Side-chain replacements in a minibinder against a Clostridiaceae eL8/eL30/eS12/Gadd45 domain protein

The binder covers a long strand at the N-terminus of its target, basic at first and then largely hydrophobic, along with neighbouring loops and part of a helix. The target is a ribosomal protein eL8/eL30/eS12/Gadd45 domain-containing protein from a Clostridiaceae bacterium. Every structure and outcome described here is computed, and none is measured.

Target sequence: MRRKIQLGIIVVVGISEKSKSYLGLARRAGKLAIGQDKTLQAIRVRESALVILSEDCGTAAERKIRGKAKTASVKVLTLGTRTELGQAIGLAPVSALAVLDRGFAAIIEKYENSNRVLVED

Starting binder, 65 residues: SLTLGYEGNFDPKTGIYTQKMWVEGEDITDEEEKEIRKIMLKIMLKIAKIMKKELAKYLEELKNQ

The binder's second strand pairs with the target's N-terminal strand through backbone hydrogen bonds, and its helix lies alongside. Each mutant carries one or more replacements in the binder and is compared with the incumbent, the best design up to that point.

Were the starting binder to take on glycine 15 to asparagine, glutamate 24 to alanine, methionine 40 to isoleucine and leucine 59 to glutamate, the predicted result would be weaker binding. The mutant cannot be placed reliably on the target. Alanine cannot make the salt bridges from Glu24 to target Arg2 and Lys4, and Met40 normally rests against target Ile5, Gln6 and Leu7, but no single replacement can be blamed.

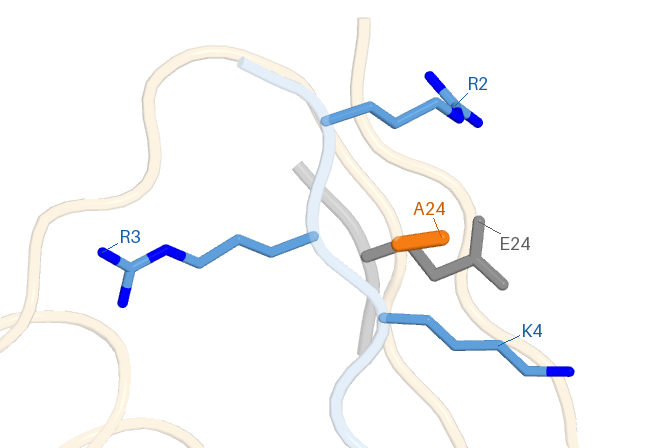
Glutamate 24 to alanine near target Arg2, Arg3 and Lys4, with the old side chain gray, the new one orange and target residues blue. Dashes in these pictures mark polar contacts in a single prediction; the description keeps to bonds found in a majority of the models.

With isoleucine 16 to valine and lysine 63 to glutamate, the binder is expected to bind about as tightly. Either side chain at position 16 only grazes target Ile10 and Val11. Glu63 brings a negative charge near target Glu84, which the lysine hardly reached, yet the two replacements together show no clear cost. Neither is kept.

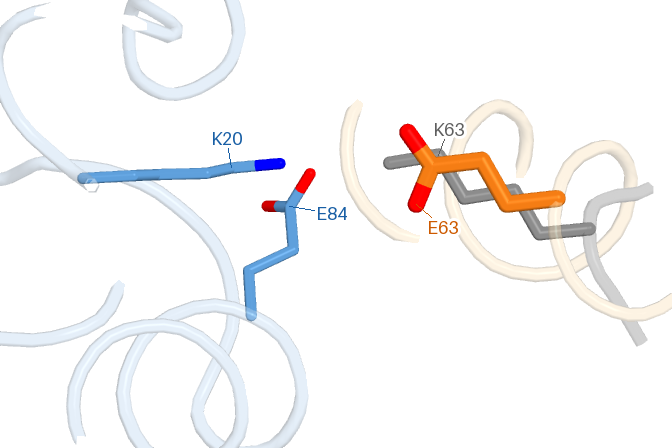
Lysine 63 to glutamate, with target Lys20 and Glu84.

What valine 23 to phenylalanine and leucine 41 to lysine do to predicted binding is essentially nothing. Position 23 keeps its hydrogen bonding to target Ile5, which runs between backbones and needs no particular side chain. On the helix, Lys41 meets target Leu118 where the leucine met Val117. The starting design remains the incumbent.

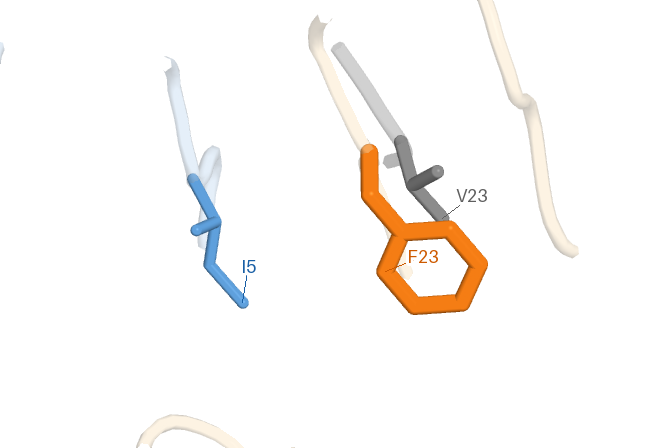
Valine 23 to phenylalanine beside target Ile5.

It seems from the prediction that glutamate 24 to asparagine, on its own, is strongly unfavorable to binding. No dependable bound arrangement emerges, and the mutant is dropped. Glutamate lies against target Lys4 and pairs with both it and Arg2, whereas asparagine is shorter and uncharged. This basic end of the target strand probably calls for the charge, the reach or both.

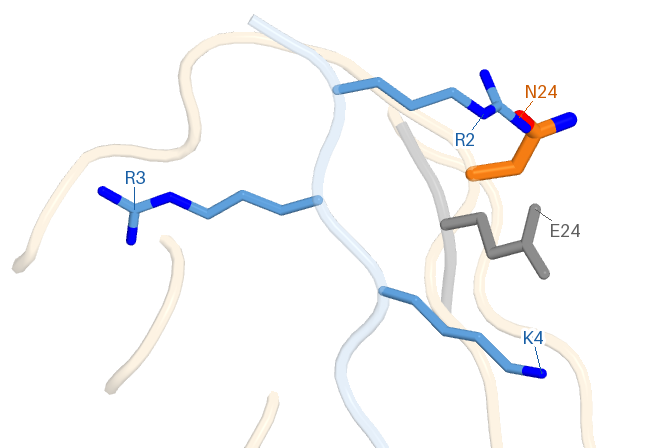
Glutamate 24 to asparagine, overlaid on the incumbent's pose, with target Arg2, Arg3 and Lys4.

Provided glutamate 26 to valine and lysine 53 to arginine are present, the binder's modelled hold on the target tightens. Val26 gives up a salt bridge to target Arg2 and only brushes Met1 and Arg2, while Arg53 lies against target Glu55 as the lysine did. These contacts do not explain the gain, although valine generally suits a strand. The mutant becomes the incumbent.

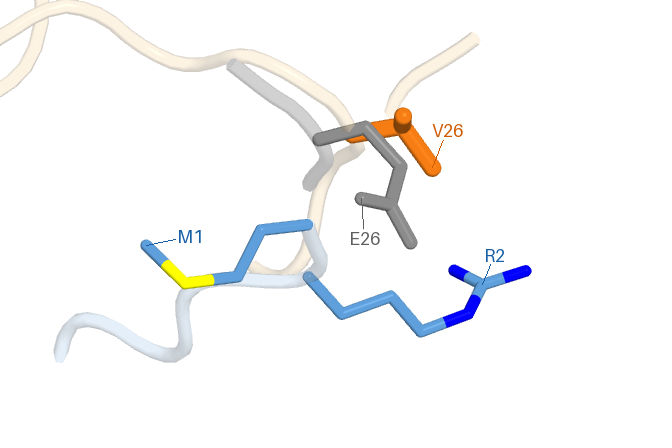
Glutamate 26 to valine near target Met1 and Arg2.

Were this incumbent to take on glycine 15 to arginine, the computed result would be a further improvement in binding. The backbone hydrogen bonding to target Val13 persists, and binder Tyr17 loses its side-chain contact with target Val11, so the cause is not evident. Replacing a flexible glycine may steady this end of the paired strand. Arg15 is carried forward.

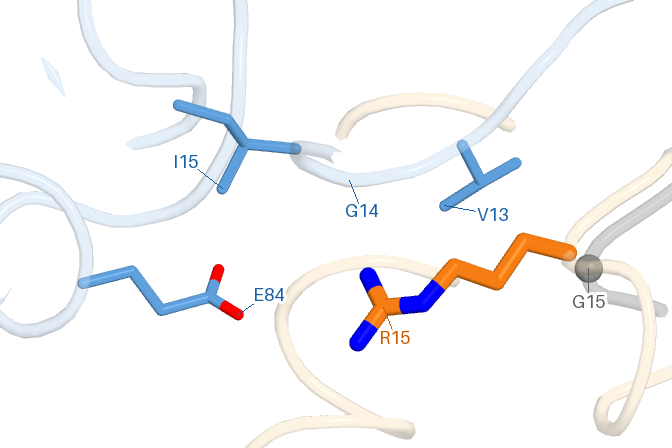
Glycine 15 to arginine, with target Val13, Gly14, Ile15 and Glu84.

With glutamate 24 to asparagine, aspartate 30 to serine, arginine 37 to proline and leucine 45 to phenylalanine, the binder is expected to bind far less tightly. Its position on the target becomes uncertain. Serine cannot keep the salt bridge from Asp30 to target Arg3, proline removes an arginine that touches target Ile5 and bonds to the Gln6 backbone, and phenylalanine adds bulk against target Ile9. Asn24 was already damaging alone, so the others cannot be judged. All are discarded.

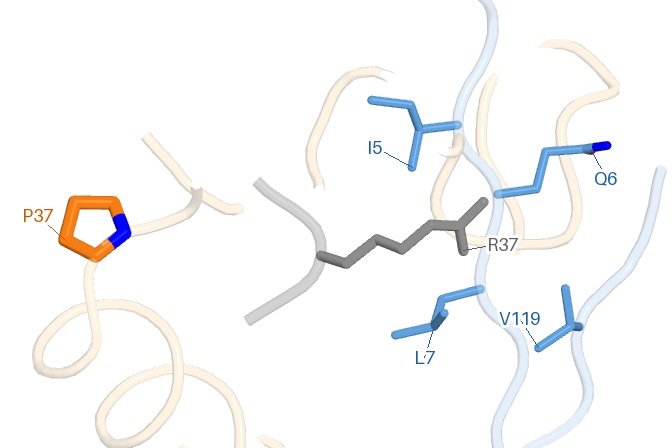
Arginine 37 to proline, overlaid on the incumbent's pose, with target Ile5, Gln6, Leu7 and Val119.

What leucine 55 to threonine does to predicted binding is reduce it. Both side chains touch target Val13, but threonine is smaller, more polar and less suited to a helix, so it probably makes a poorer cover for that hydrophobic residue. New contacts elsewhere, with target Arg2 and Val117, do not compensate, and Leu55 stays.

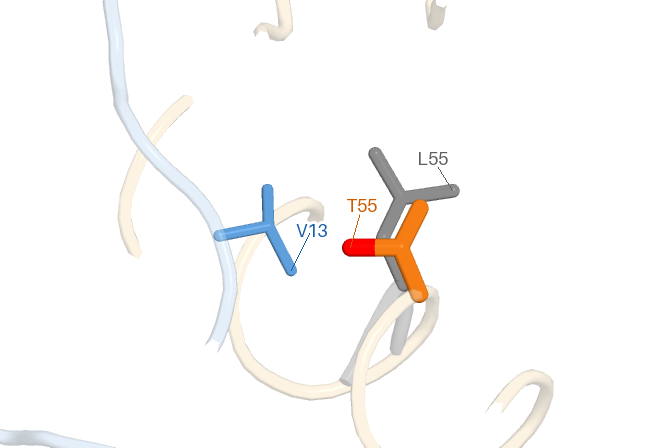
Leucine 55 to threonine beside target Val13.

It seems that glycine 8 to proline and lysine 57 to leucine, placed together in the incumbent, are favorable to modelled binding. Position 8 stays clear of the target, while Leu57 settles against target Thr81, where the lysine had no lasting contact. Binder Arg53 also gains a hydrogen bond to the backbone of target Glu55. Closer seating of this part of the helix may be responsible, and both replacements are kept.

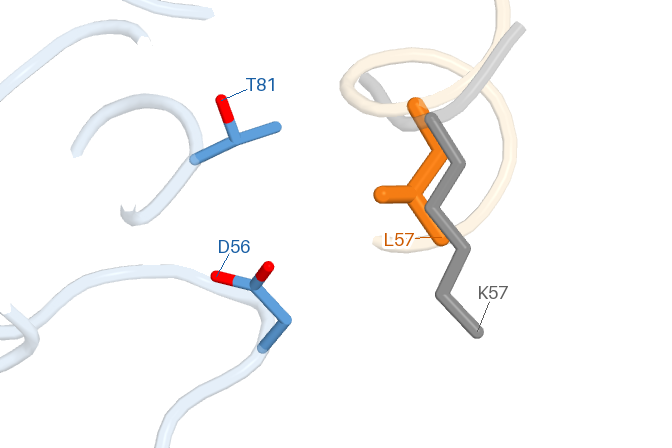
Lysine 57 to leucine, with target Asp56 and Thr81.

Provided arginine 15 to glycine, valine 26 to glutamate, arginine 53 to lysine and leucine 57 to lysine are all present, the binder's predicted hold loosens greatly. This is the starting sequence with only Pro8 added. The salt bridge from Glu26 to target Arg2 returns, but position 15 loses its contact with target Ser16, and the two lysines merely skim target Glu55, Asp56 and Thr81. The reverted residues appear to matter as a group, and the incumbent retains them.

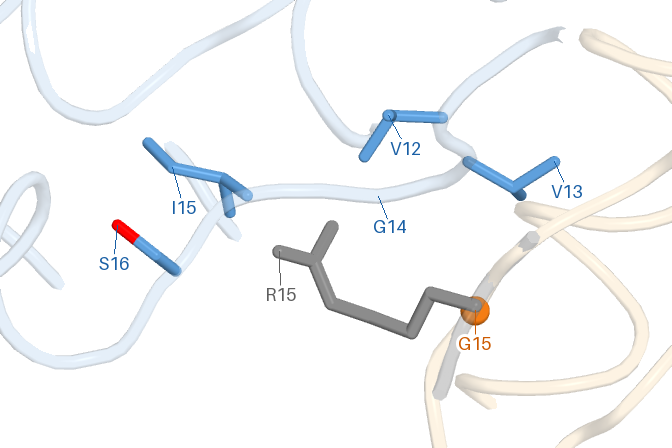
Arginine 15 to glycine, with the target stretch from Val12 to Ser16.

Were the binder to take on glutamate 31 to lysine, the expected result would be no appreciable change in binding. Neither residue makes a persistent contact with the target, which probably explains why the charge can be reversed. A salt bridge from binder Glu24 to target Arg2 lapses without evident cost. The incumbent is unchanged.

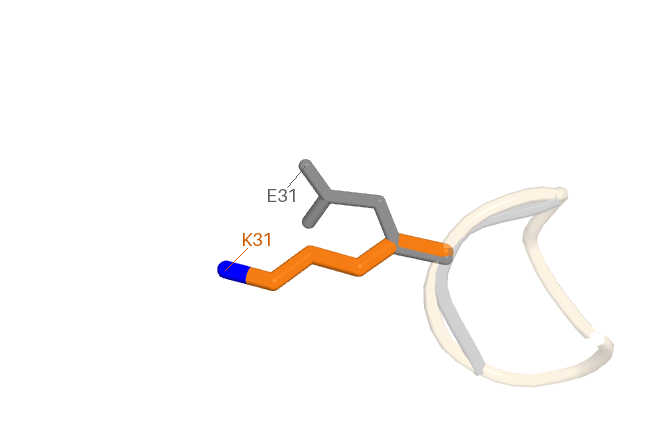
Glutamate 31 to lysine, with no target residue close enough to be drawn.

With isoleucine 36 to tyrosine and lysine 42 to proline, the binder is expected to bind about as tightly as before. Tyrosine takes over the contact with target Ile5, and position 42 is away from the interface in both forms. Proline usually disturbs a helix, but the pair shows no net penalty here. This mutant is not adopted.

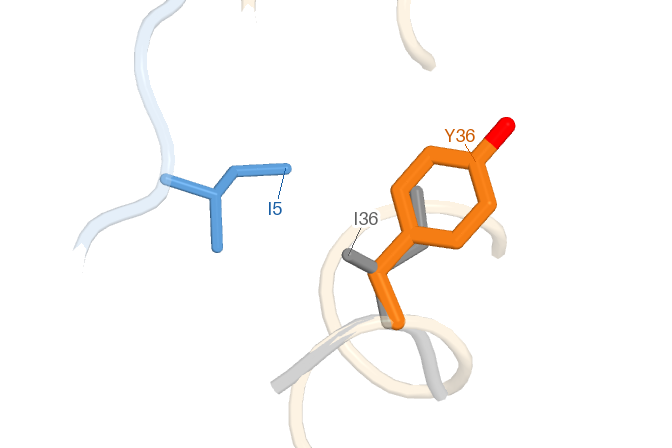
Isoleucine 36 to tyrosine beside target Ile5.

What leucine 2 to lysine, isoleucine 36 to tyrosine, lysine 42 to proline and glutamate 60 to tyrosine do to computed binding is improve it. Tyr60 gives up the glutamate's hydrogen bonds to target Thr81 and Thr83, but lies against both and reaches Glu84. The other three have no steady contact with the target. Since the replacements at 36 and 42 were neutral together, a broad, uncharged ring near acidic Glu84 is the likeliest explanation, though Lys2 may contribute. All four enter the incumbent.

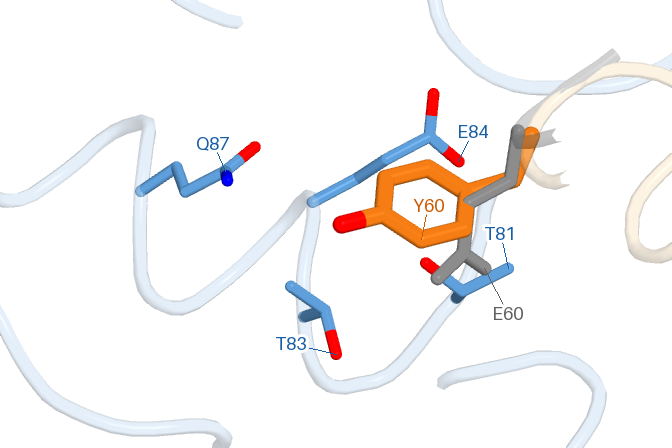
Glutamate 60 to tyrosine, with target Thr81, Thr83, Glu84 and Gln87.

It seems that methionine 21 to alanine and leucine 59 to isoleucine are together unfavorable to predicted binding. Ala21 keeps the backbone pairing with target Leu7, and Ile59 meets target Val13 more fully than leucine did. Nearby contacts shift, however, with binder Met40 leaving target Leu7 and Arg37 leaving target Ile5. The methionine may support the helix from the strand, but it is not tested alone. The mutant is set aside.

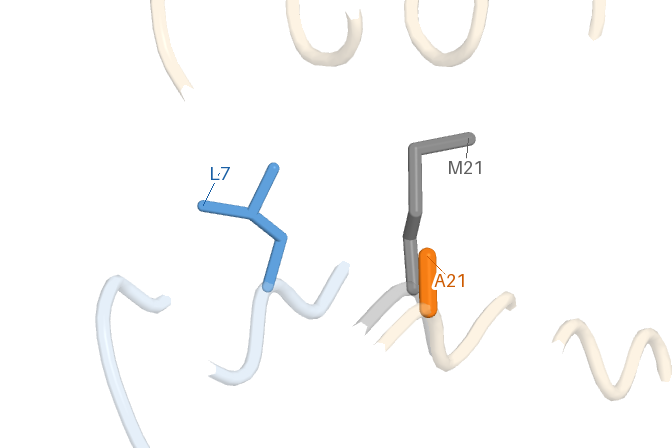
Methionine 21 to alanine beside target Leu7.

Provided alanine 48 to phenylalanine is present, the binder's hold is predicted to loosen sharply. Alanine fits against target Ile9, whereas the ring meets Val11 instead. Binder Lys52 loses its own contact with Val11, and Arg53 comes away from target Glu55. The bulk probably wedges the helix out of place, a cost that a new salt bridge from binder Arg15 to target Glu84 does not repay. Ala48 stays.

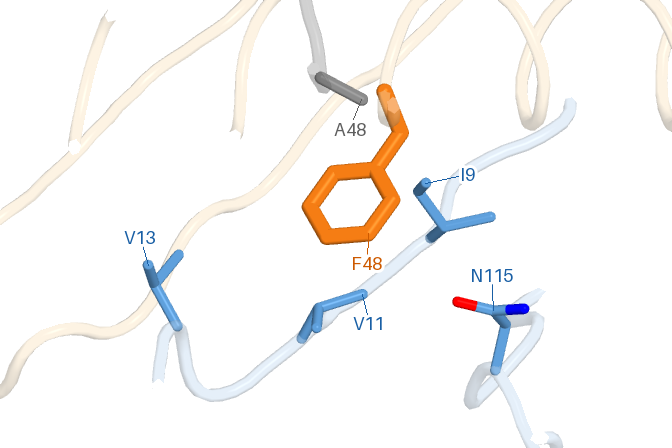
Alanine 48 to phenylalanine, with target Ile9, Val11, Val13 and Asn115.

Were the binder to take on lysine 20 to leucine and lysine 52 to tyrosine, the modelled result would be a large loss of binding. The complex is no longer well defined. Lys20 has only glancing contact with the target strand, but Lys52 lies across target Val11, forms a salt bridge with Glu55 and bonds to the Thr78 backbone. Tyrosine lacks that combination of flexible stem and charged tip, making it the likelier cause, though it is not isolated. Both lysines remain.

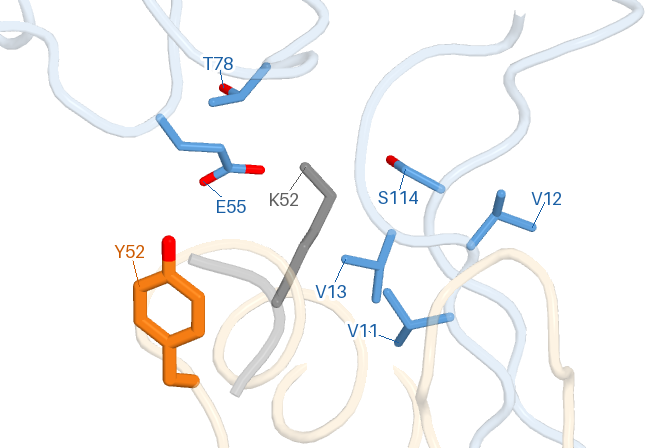
Lysine 52 to tyrosine, overlaid on the incumbent's pose, with target Val11, Val13, Glu55 and Thr78 among the residues drawn.

With arginine 53 to isoleucine, the binder is expected to bind much less tightly. Isoleucine still touches target Glu55 but cannot supply arginine's hydrogen bond to its backbone, and binder Lys52 loses its bond to target Thr78. The acidic loop of target Glu55 and Asp56 probably prefers a long, positive side chain to a short, branched, nonpolar one. Arg53 is retained.

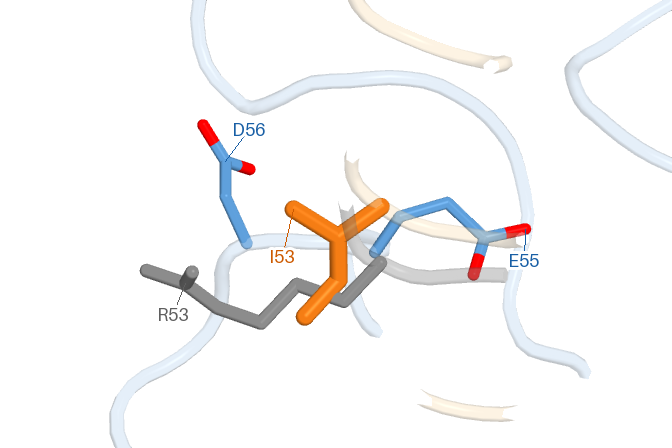
Arginine 53 to isoleucine near target Glu55 and Asp56.

What isoleucine 16 to tryptophan and glutamate 24 to tyrosine do to predicted binding is reduce it severely. No trustworthy placement is found, and the mutant is rejected. Tryptophan puts a large ring where isoleucine just reaches target Ile10 and Val11, while tyrosine removes the acid lying against target Arg2 and Lys4. Either may contribute, but every mutant lacking Glu24 has lost its defined pose.

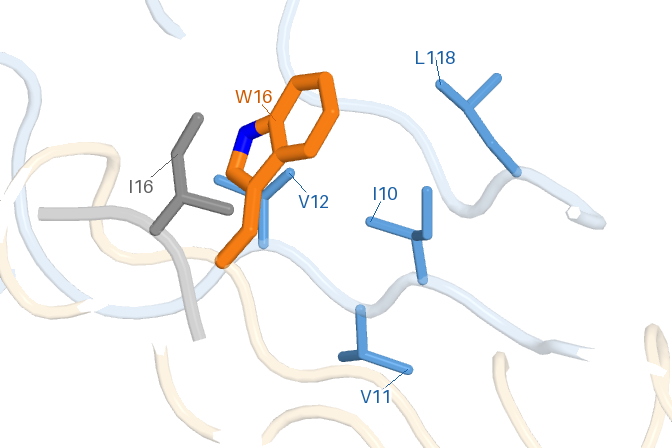
Isoleucine 16 to tryptophan, with target Ile10, Val11, Val12 and Leu118.

The best design overall is the one that introduced Tyr60. It differs from the start by Lys2, Pro8, Arg15, Val26, Tyr36, Pro42, Arg53, Leu57 and Tyr60. It is predicted to bind far better than the starting design, with a confidently modelled interface.

Final binder: SKTLGYEPNFDPKTRIYTQKMWVEGVDITDEEEKEYRKIMLPIMLKIAKIMKRELALYLYELKNQ

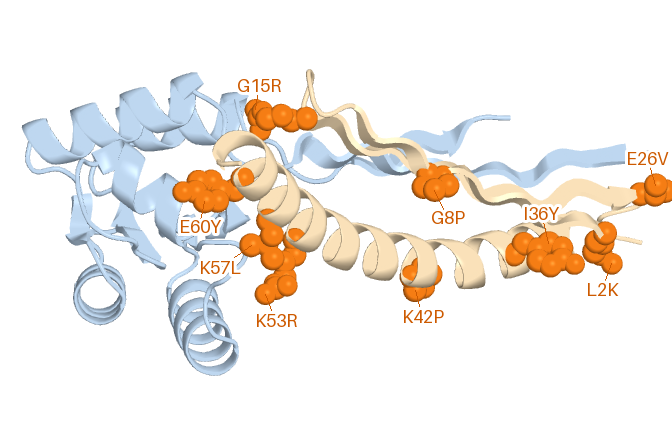
The whole final complex, with the target pale blue, the binder pale orange and the side chains that differ from the start as orange spheres.

The predictions favor a binder that pairs backbone to backbone with the target from Met1 to Val13. At the basic end, they favor glutamate at binder position 24, beside target Arg2 and Lys4, while binder Asp30 and Glu33 pair with target Arg3. The salt bridge from position 26 appears dispensable. At the other end, arginine is preferred to glycine at position 15.

Along the helix, the favored design covers target Leu7, Ile9 and Val13 with the hydrophobic Met40, Met44, Leu45 and Leu55, and keeps a small residue at position 48. Long, positive side chains, Lys52 and Arg53, suit the region around target Glu55. Leu57 and Tyr60, near target Asp56 and Thr81 to Glu84, belong to improved mutants, although neither is tested alone. The clearest things to avoid, by prediction, are losing the glutamate at 24, a bulky ring at 48, a short nonpolar residue at 53 and a small polar one at 55.